The target is a bacterial SWIM-type domain-containing protein.

Target sequence (residues named without a prefix): MQSSLIGKVQKAKQYAQEPERVRFESFSIAFSGENGDHAVTYDHGKWNCSCHFFAGWEICCHTMAVERLLGVMVSDKQSYPELLSHAEAAVAAGA

Starting antibody Fv (heavy chain H: and light chain L:, each numbered sequentially): VH: EVTLKESGPALVKPTQTLTLTCTFSGFSLDERFIHGGWIRQPPGKALEWLANIYRLGVKDYNPSLKNRLTISKDTSKNQVVLTMTNMDPVDTATYYCARLYGGLPDVWGQGTMVTVSS VL: DIQMTQSPSSLSASVGDRVTITCLASEDIGNFLAWYQQKPGKAPKLLIYAASFLESGVPSRFSGSGSGTDYTLTISSLQPEDFATYYCQQVADPPSTFGGGTKVEIK

Here is the predicted structure of the unmutated complex.
């Protein structure tokens, strides 16, 4: 019986391929941006970033990037309001 | 119909503190992506940004004036307030409040002229 | 701090002329640029946001272009009501800064 560490390692490899088993409830990330570090936080569907773009639009490239990196492991996707599309065009042009 | 109205003194003596109130009508300061800001314009000169207050409580100040400025809001009164300490004759200007959509001043008040003199 | 250099500082043109105003940012502002029109004794009025998007109710003779550090406001056929001072503003990074203005005078 692999009740030993070998069995646990094999289970870990299996679990690592099944990200839907993971659901982040909250986290805090230091995000390394082009013009400095930003604090990105998530708490039960509520995103925050220390960057000034997030202060105005309540979404930014940092929170969008983290959402993409974590995929299904975050419960709610960020959504764009109807009028945000004009600011999104400017952000996309700057990327 | 969206309107913004500045109120406050037209004349202030040097060293006094200026308090300006902006009253918003036709929308709520609780609406998403809606924030408040202040800009001034000395007579015959360019526009100068002063401060923003964001819906979720973040505040930004012009760093050349940061120690003199305080911005606040009262969502229940639909008001944004600017306080500027130690007024000097060079601060004579028209003071505008603005609605921000995201970070953009999309609606401006009519402005209020503030003169600083003895 | 991001400095905005607006040119020219003033110009005179005839009705029907094509007018071009430029703003240069000291660093890349990623199209986070607005244009305003200000008539004497009035508050600024938003014309263009995100460098090239026309605000609702603004005549189609106004257009914005550019990217990175170089931005342009164009009036394709100047009208008598376009006598005003025009400002650009960067909203990319605090402190938000305005260009020095361009006064447009109708001949």
């Amino acid at each position: 019986m692999q009740s030993s560490l070998i069995g646990k390692v094999q289970k870990a490899k299996q679990y690592a391929q099944e990200p839907e088993r993971v659901r982040f409830e909250s986290f805090s990330i230091a995000f390394s941006g082009e013009n400095g570090d930003h604090a990105v936080t998530y708490d039960h569907g509520k995103w925050n970033c220390s960057c000034h773009f997030f202060a105005g639009w309540e979404i930014c490239c940092h929170t969008m990037a983290v959402e993409r990196l974590l995929g299904v492991m975050v419960s709610d996707k960020q959504s764009y309001p109807e009028l945000l599309s004009h600011a999104e065009a400017a952000v996309a042009a700057g990327a | 119909e969206v309107t913004l109205k500045e109120s406050g003194p037209a004349l202030v003596k040097p060293t006094q503190t200026l308090t300006l109130t902006c009253t918003f009508s036709g929308f709520s300061l609780d609406e998403r992506f809606i924030h408040g800001g202040w800009i001034r314009q000395p007579p015959g000169k360019a526009l100068e940004w002063l401060a923003n207050i964001y819906r979720l409580g973040v505040k930004d100040y012009n760093p050349s004036l940061k120690n003199r400025l305080t911005i606040s809001k009262d969502t229940s009164k639909n008001q944004v307030v600017l306080t500027m300490t130690n007024m000097d004759p060079v601060d004579t200007a028209t003071y505008y409040c603005a609605r921000l959509y995201g970070g953009l001043p999309d609606v401006w008040g009519q402005g209020t002229m503030v003169t600083v003199s003895s | 701090d991001i400095q905005m250099t607006q040119s020219p500082s003033s110009l005179s043109a005839s009705v029907g002329d094509r007018v071009t105003i430029t703003c240069l940012a000291s660093e890349d502002i990623g199209n986070f640029l607005a244009w305003y029109q200000q008539k004497p004794g009035k508050a600024p009025k938003l014309l263009i946001y995100a460098a090239s998007f026309l605000e609702s109710g603004v005549p189609s003779r106004f257009s914005g272009s550019g990217s990175g550090t170089d931005y342009t406001l164009t009036i394709s056929s100047l009208q008598p009501e376009d006598f005003a001072t025009y400002y650009c503003q960067q909203v990319a990074d605090p402190p938000s800064t305005f260009g020095g203005g361009t006064k447009v005078e109708i001949k």

All structures and binding outcomes described here are computed predictions, and none has been measured.

What does H:H35Y do in CDR-H1, where H:His35 rests against target Gly56 and hydrogen-bonds to its backbone? The mutant is a poorer predicted binder, so the starting design remains the baseline. The tyrosine cannot be placed reliably in the model, though it may simply be too large for a spot so close to the target's backbone.

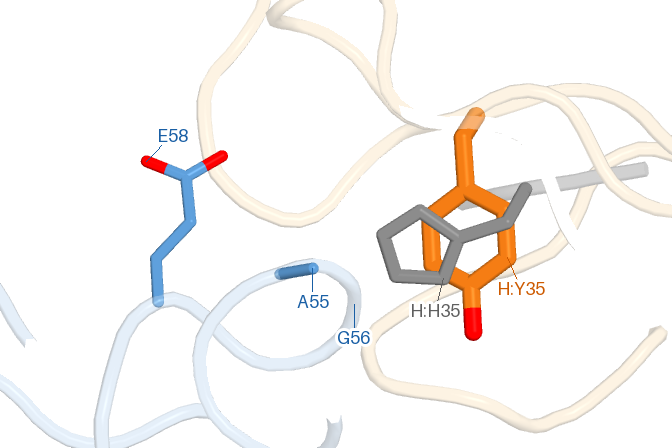
H:H35Y is shown near Ala55, Gly56 and Glu58, with the old side chain gray, the new one orange and target residues blue. In every panel, a dashed line is a polar contact in that particular model; the description keeps to bonds found in a majority of the models.

How about H:F33V, which shrinks a CDR-H1 residue lying against Trp57, Glu58 and Pro81? This is a better predicted binder and becomes the baseline. Valine keeps those contacts and adds a backbone hydrogen bond to Glu58. Next door, H:Arg32 trades its Glu58 salt bridge for hydrogen bonds to the backbones of Glu58 and Ser79, while H:Tyr101 leaves Trp57 and bonds to the Glu82 backbone. The smaller side chain probably lets the loop settle closer.

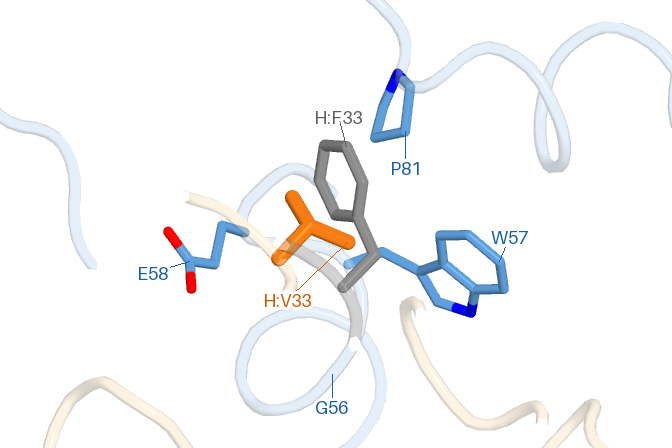
H:F33V is shown with target Trp57, Glu58 and Pro81.

H:Arg32 now bonds to Glu58 and Ser79, and L:Phe53 in CDR-L2 leans on His86. What follows from combining H:R32L and L:F53N? The result is a poorer predicted binder, and neither substitution is kept. Leucine only grazes Glu58, asparagine has no lasting contact, and H:Val33 loses Pro81. A leucine side chain cannot replace arginine's hydrogen bonds, but either substitution could be responsible.

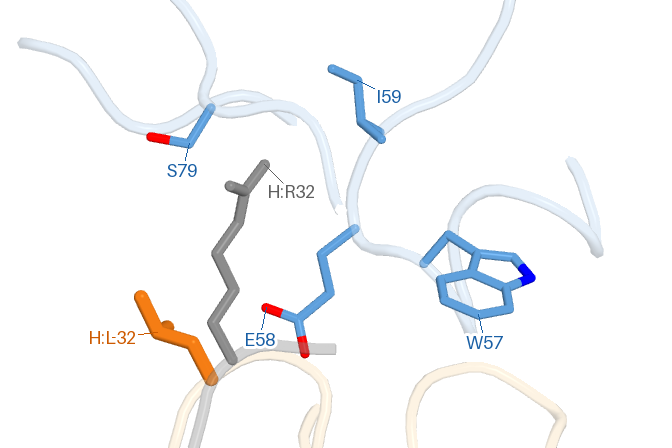
H:R32L is shown with target Glu58, Ile59 and Ser79.

In CDR-L1, L:Phe32 sits against target Phe53, Trp57 and Leu84. Does the larger ring of L:F32W matter? Predicted binding is about the same, and the baseline stays. Tryptophan meets the same residues, suggesting that phenylalanine already covers this hydrophobic patch.

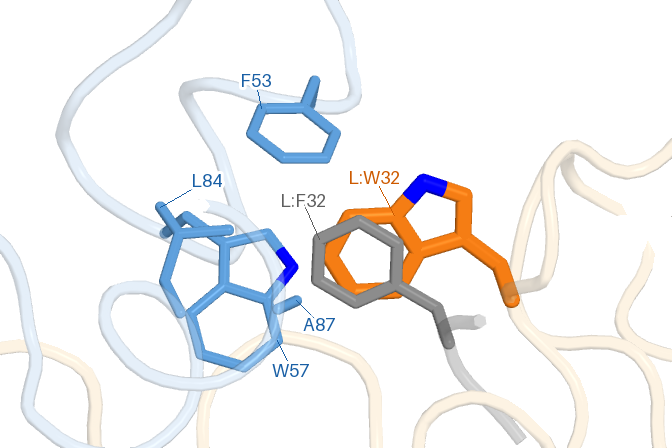
L:F32W is shown with target Phe53, Trp57 and Leu84.

What if L:F53H puts a more polar ring in the position facing His86? The mutant is a comparable predicted binder and is not carried forward. Histidine still lies against His86, so either flat ring seems to serve.

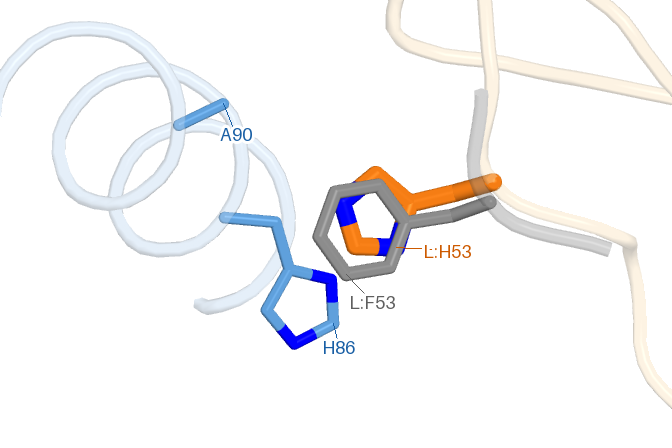
L:F53H is shown with target His86 and Ala90.

H:His35 holds Gly56, while H:Tyr101 in CDR-H3 touches Pro81 and Leu83 and bonds to the Glu82 backbone. How do H:H35N and H:Y101V fare together? They make a poorer predicted binder and are dropped. Asparagine keeps the Gly56 hydrogen bond without the packing. Valine touches Trp57 and Leu83 but gives up Pro81 and Glu82. Both smaller residues may fit less snugly, though their effects cannot be separated.

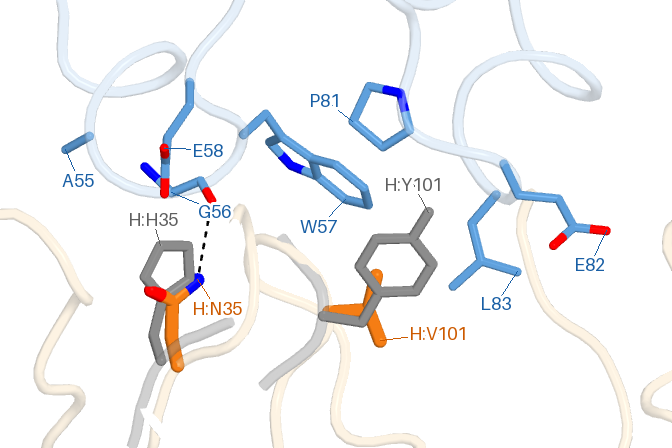
H:H35N and H:Y101V are shown with target Gly56, Trp57, Pro81, Glu82 and Leu83.

What happens when H:H35Q alone offers Gly56 an amide in place of the histidine ring? This is a far poorer predicted binder, so histidine stays. Like asparagine, glutamine retains the hydrogen bond and loses the packing. Taken with the tyrosine result, this suggests that the site needs a compact ring able to do both jobs.

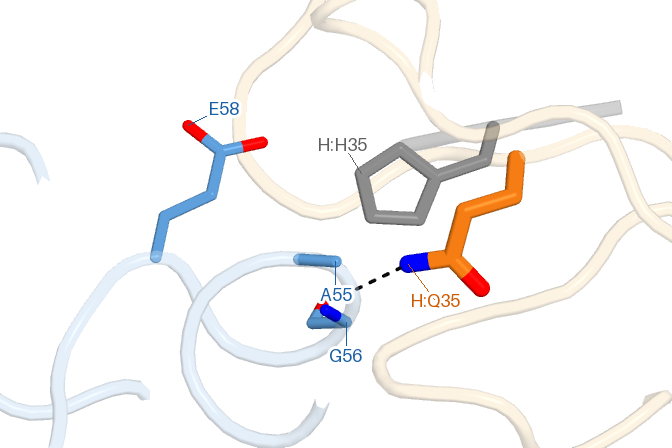
H:H35Q is shown with target Ala55, Gly56 and Glu58.

H:Gly103 in CDR-H3 only brushes Trp57. What comes of giving it a bulky side chain with H:G103F? A better predicted binder results, and it becomes the baseline. The ring lies against Gly56 and Trp57, H:Tyr101 regains Trp57, and L:Gly30 and L:Asn31 reach Glu88. Phenylalanine probably fills space that glycine left empty, burying more nonpolar surface.

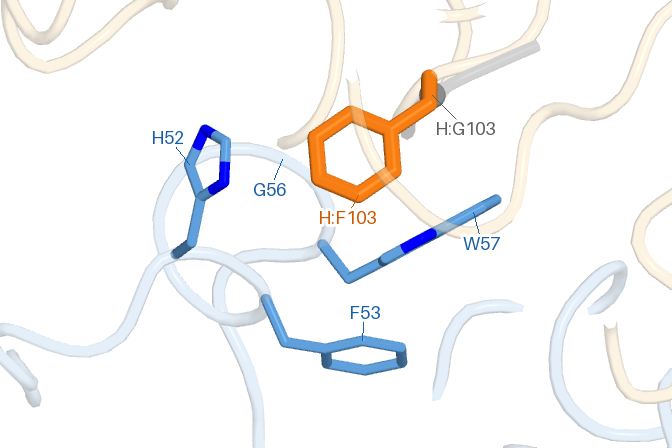
H:G103F is shown with target His52, Phe53, Gly56 and Trp57.

In CDR-H2, H:Tyr54 covers Ala55 and Gly56. How does the branched side chain of H:Y54I compare? The mutant is a far poorer predicted binder and is set aside. Isoleucine reaches only Ala55, while H:Leu56 loses Glu58 and H:Phe103 loses Trp57. A broad ring likely suits the backbone exposed by these small target residues.

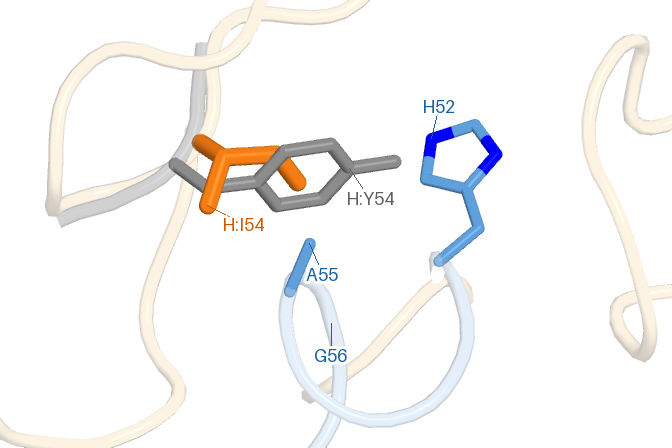
H:Y54I is shown with target His52, Ala55 and Gly56.

Nearby, H:Val58 also touches Ala55. What does enlarging it through H:V58F do? It gives a similar predicted binder, leaving the baseline as it is. Phenylalanine keeps Ala55 and adds His52, and the contacts do not explain why that brings no gain.

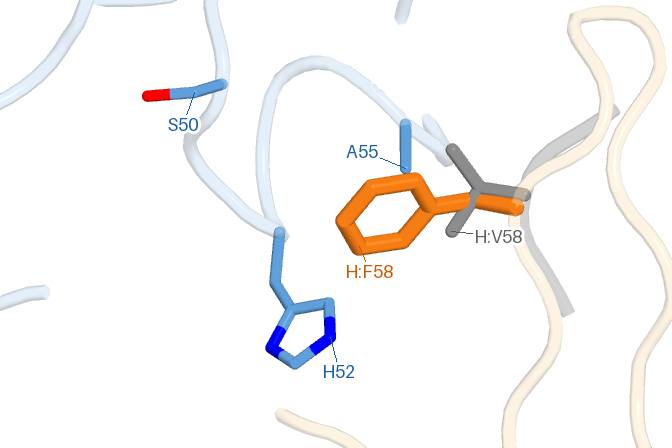
H:V58F is shown with target Ser50, His52 and Ala55.

H:Leu56 in CDR-H2 rests on Glu58, and framework residue L:Tyr49 on Leu83. What is the effect of H:L56K with L:Y49L? The pair yields a poorer predicted binder and is not kept. Lysine forms no salt bridge, merely skimming Trp47, Asn48, Phe54 and Glu58. L:Leu49 still meets Leu83, but CDR-L1 loses Glu88 and Ala89. Lost packing may be the cause, though neither substitution is tested alone.

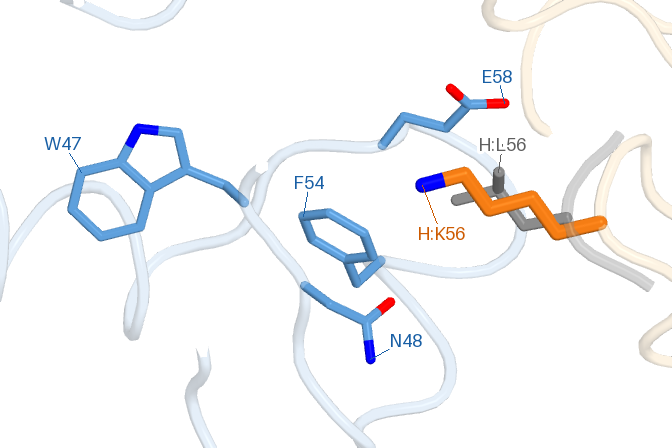
H:L56K is shown with target Trp47, Asn48, Phe54 and Glu58.

What if H:Y54N replaces the ring over Ala55 and Gly56 with a small polar group? This mutant is a poorer predicted binder, and tyrosine stays. Asparagine bonds to the Ala55 backbone, but H:Leu56 and H:Val58 lose their packing on Glu58 and Ala55. The bond may partly offset the missing ring, which would fit the larger drop with isoleucine.

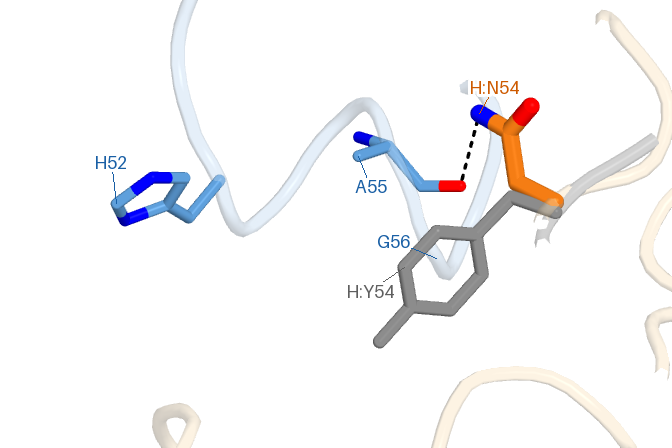
H:Y54N is shown with target His52, Ala55 and Gly56.

H:Asp60 in CDR-H2 touches and hydrogen-bonds to His52, and H:Phe103 covers Gly56 and Trp57. Where do H:D60Q and H:F103S lead? They produce a poorer predicted binder, so the baseline holds. Glutamine scarcely reaches His52, and serine swaps the ring's packing for a hydrogen bond to Trp57. Removing a ring that helped earlier probably costs something, and the lost His52 bond may too.

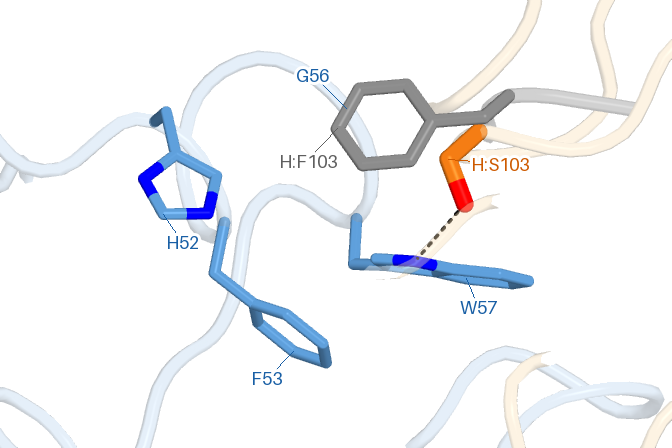
H:F103S is shown with target His52, Phe53, Gly56 and Trp57.

L:Val91 in CDR-L3 has no consistent contact with the target. Does L:V91Y change anything? Predicted binding stays about level, and the baseline is unchanged. Tyrosine reaches Trp57 and H:Phe103 gains target Phe53, but CDR-L1 lets go of Glu88 and Ala89, so gains and losses may cancel.

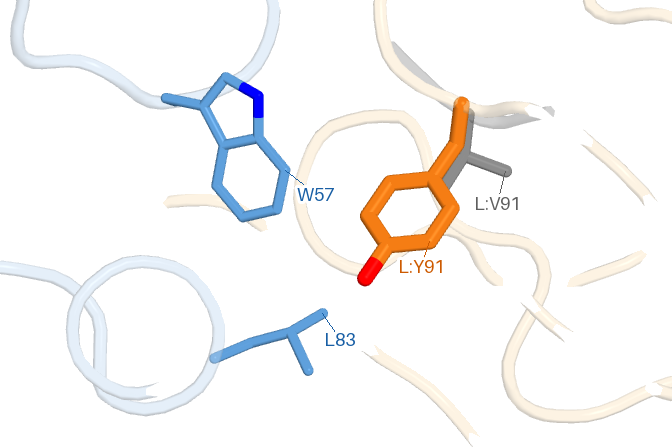
L:V91Y is shown with target Trp57 and Leu83.

L:Ser96, in the same loop, also lacks a stable target contact. What about L:S96F? It is neither a better nor a poorer predicted binder, and the baseline stands. The new ring only grazes His52. H:Phe103 gains His52 and Phe53, perhaps offset by H:Tyr101 losing Leu83 and CDR-L1 losing Glu88.

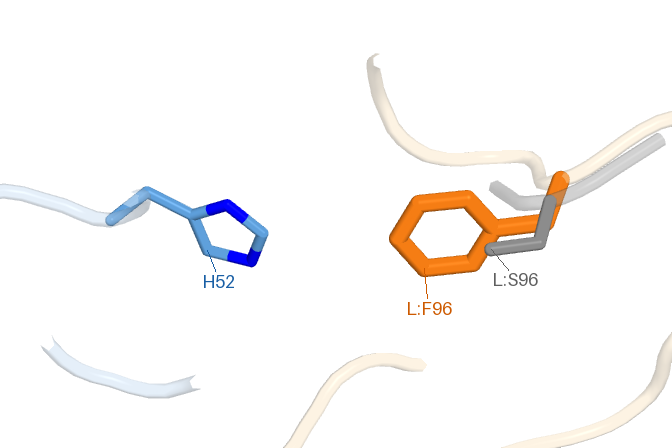
L:S96F is shown with target His52.

What happens when L:V91Y and L:S96F enlarge both of these non-contacting residues at once? The mutant is a better predicted binder and becomes the baseline. L:Tyr91 meets Trp57, L:Phe96 brushes His52, and H:Phe103 gains His52 and Phe53, with only the contact between L:Asn31 and Glu88 lost. The two rings may jointly brace H:Phe103, which could explain how individually neutral substitutions help together.

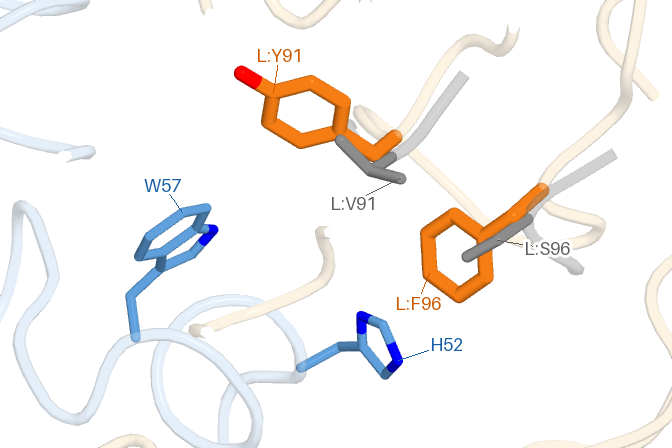
L:V91Y and L:S96F are shown with target His52 and Trp57.

The best design overall carries H:F33V, H:G103F, L:V91Y and L:S96F. It is a far better predicted binder than the start, and its interface is modelled with confidence.

Final sequence: VH: EVTLKESGPALVKPTQTLTLTCTFSGFSLDERVIHGGWIRQPPGKALEWLANIYRLGVKDYNPSLKNRLTISKDTSKNQVVLTMTNMDPVDTATYYCARLYGFLPDVWGQGTMVTVSS VL: DIQMTQSPSSLSASVGDRVTITCLASEDIGNFLAWYQQKPGKAPKLLIYAASFLESGVPSRFSGSGSGTDYTLTISSLQPEDFATYYCQQYADPPFTFGGGTKVEIK

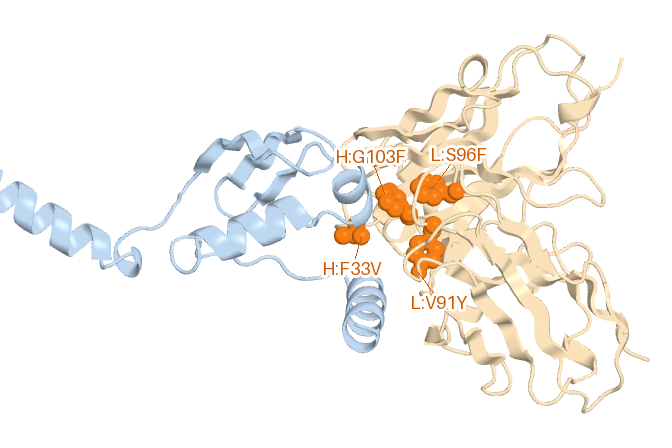
The whole final complex is shown with the target pale blue, the binder pale orange and the side chains that differ from the start as orange spheres.

The predictions favor a binder that surrounds the target's stretch from His52 to Glu58 with rings and hydrogen-bonds to its backbone. Around Ala55 and Gly56, they prefer the compact, hydrogen-bonding ring of H:His35 and the broad face of H:Tyr54. Around Trp57, they favor a small H:Val33 and an aromatic H:Phe103, supported by L:Tyr91 and L:Phe96 as a pair. H:Arg32, H:Leu56, H:Asp60 and H:Tyr101 also look worth keeping, although each is changed only alongside another residue. Other rings are tolerated at L:Phe32 and L:Phe53, as is extra bulk at H:Val58, without predicted gain. The predictions argue against replacing H:His35, removing the ring of H:Tyr54, or giving up close packing for a lone hydrogen bond or a charge that finds no partner.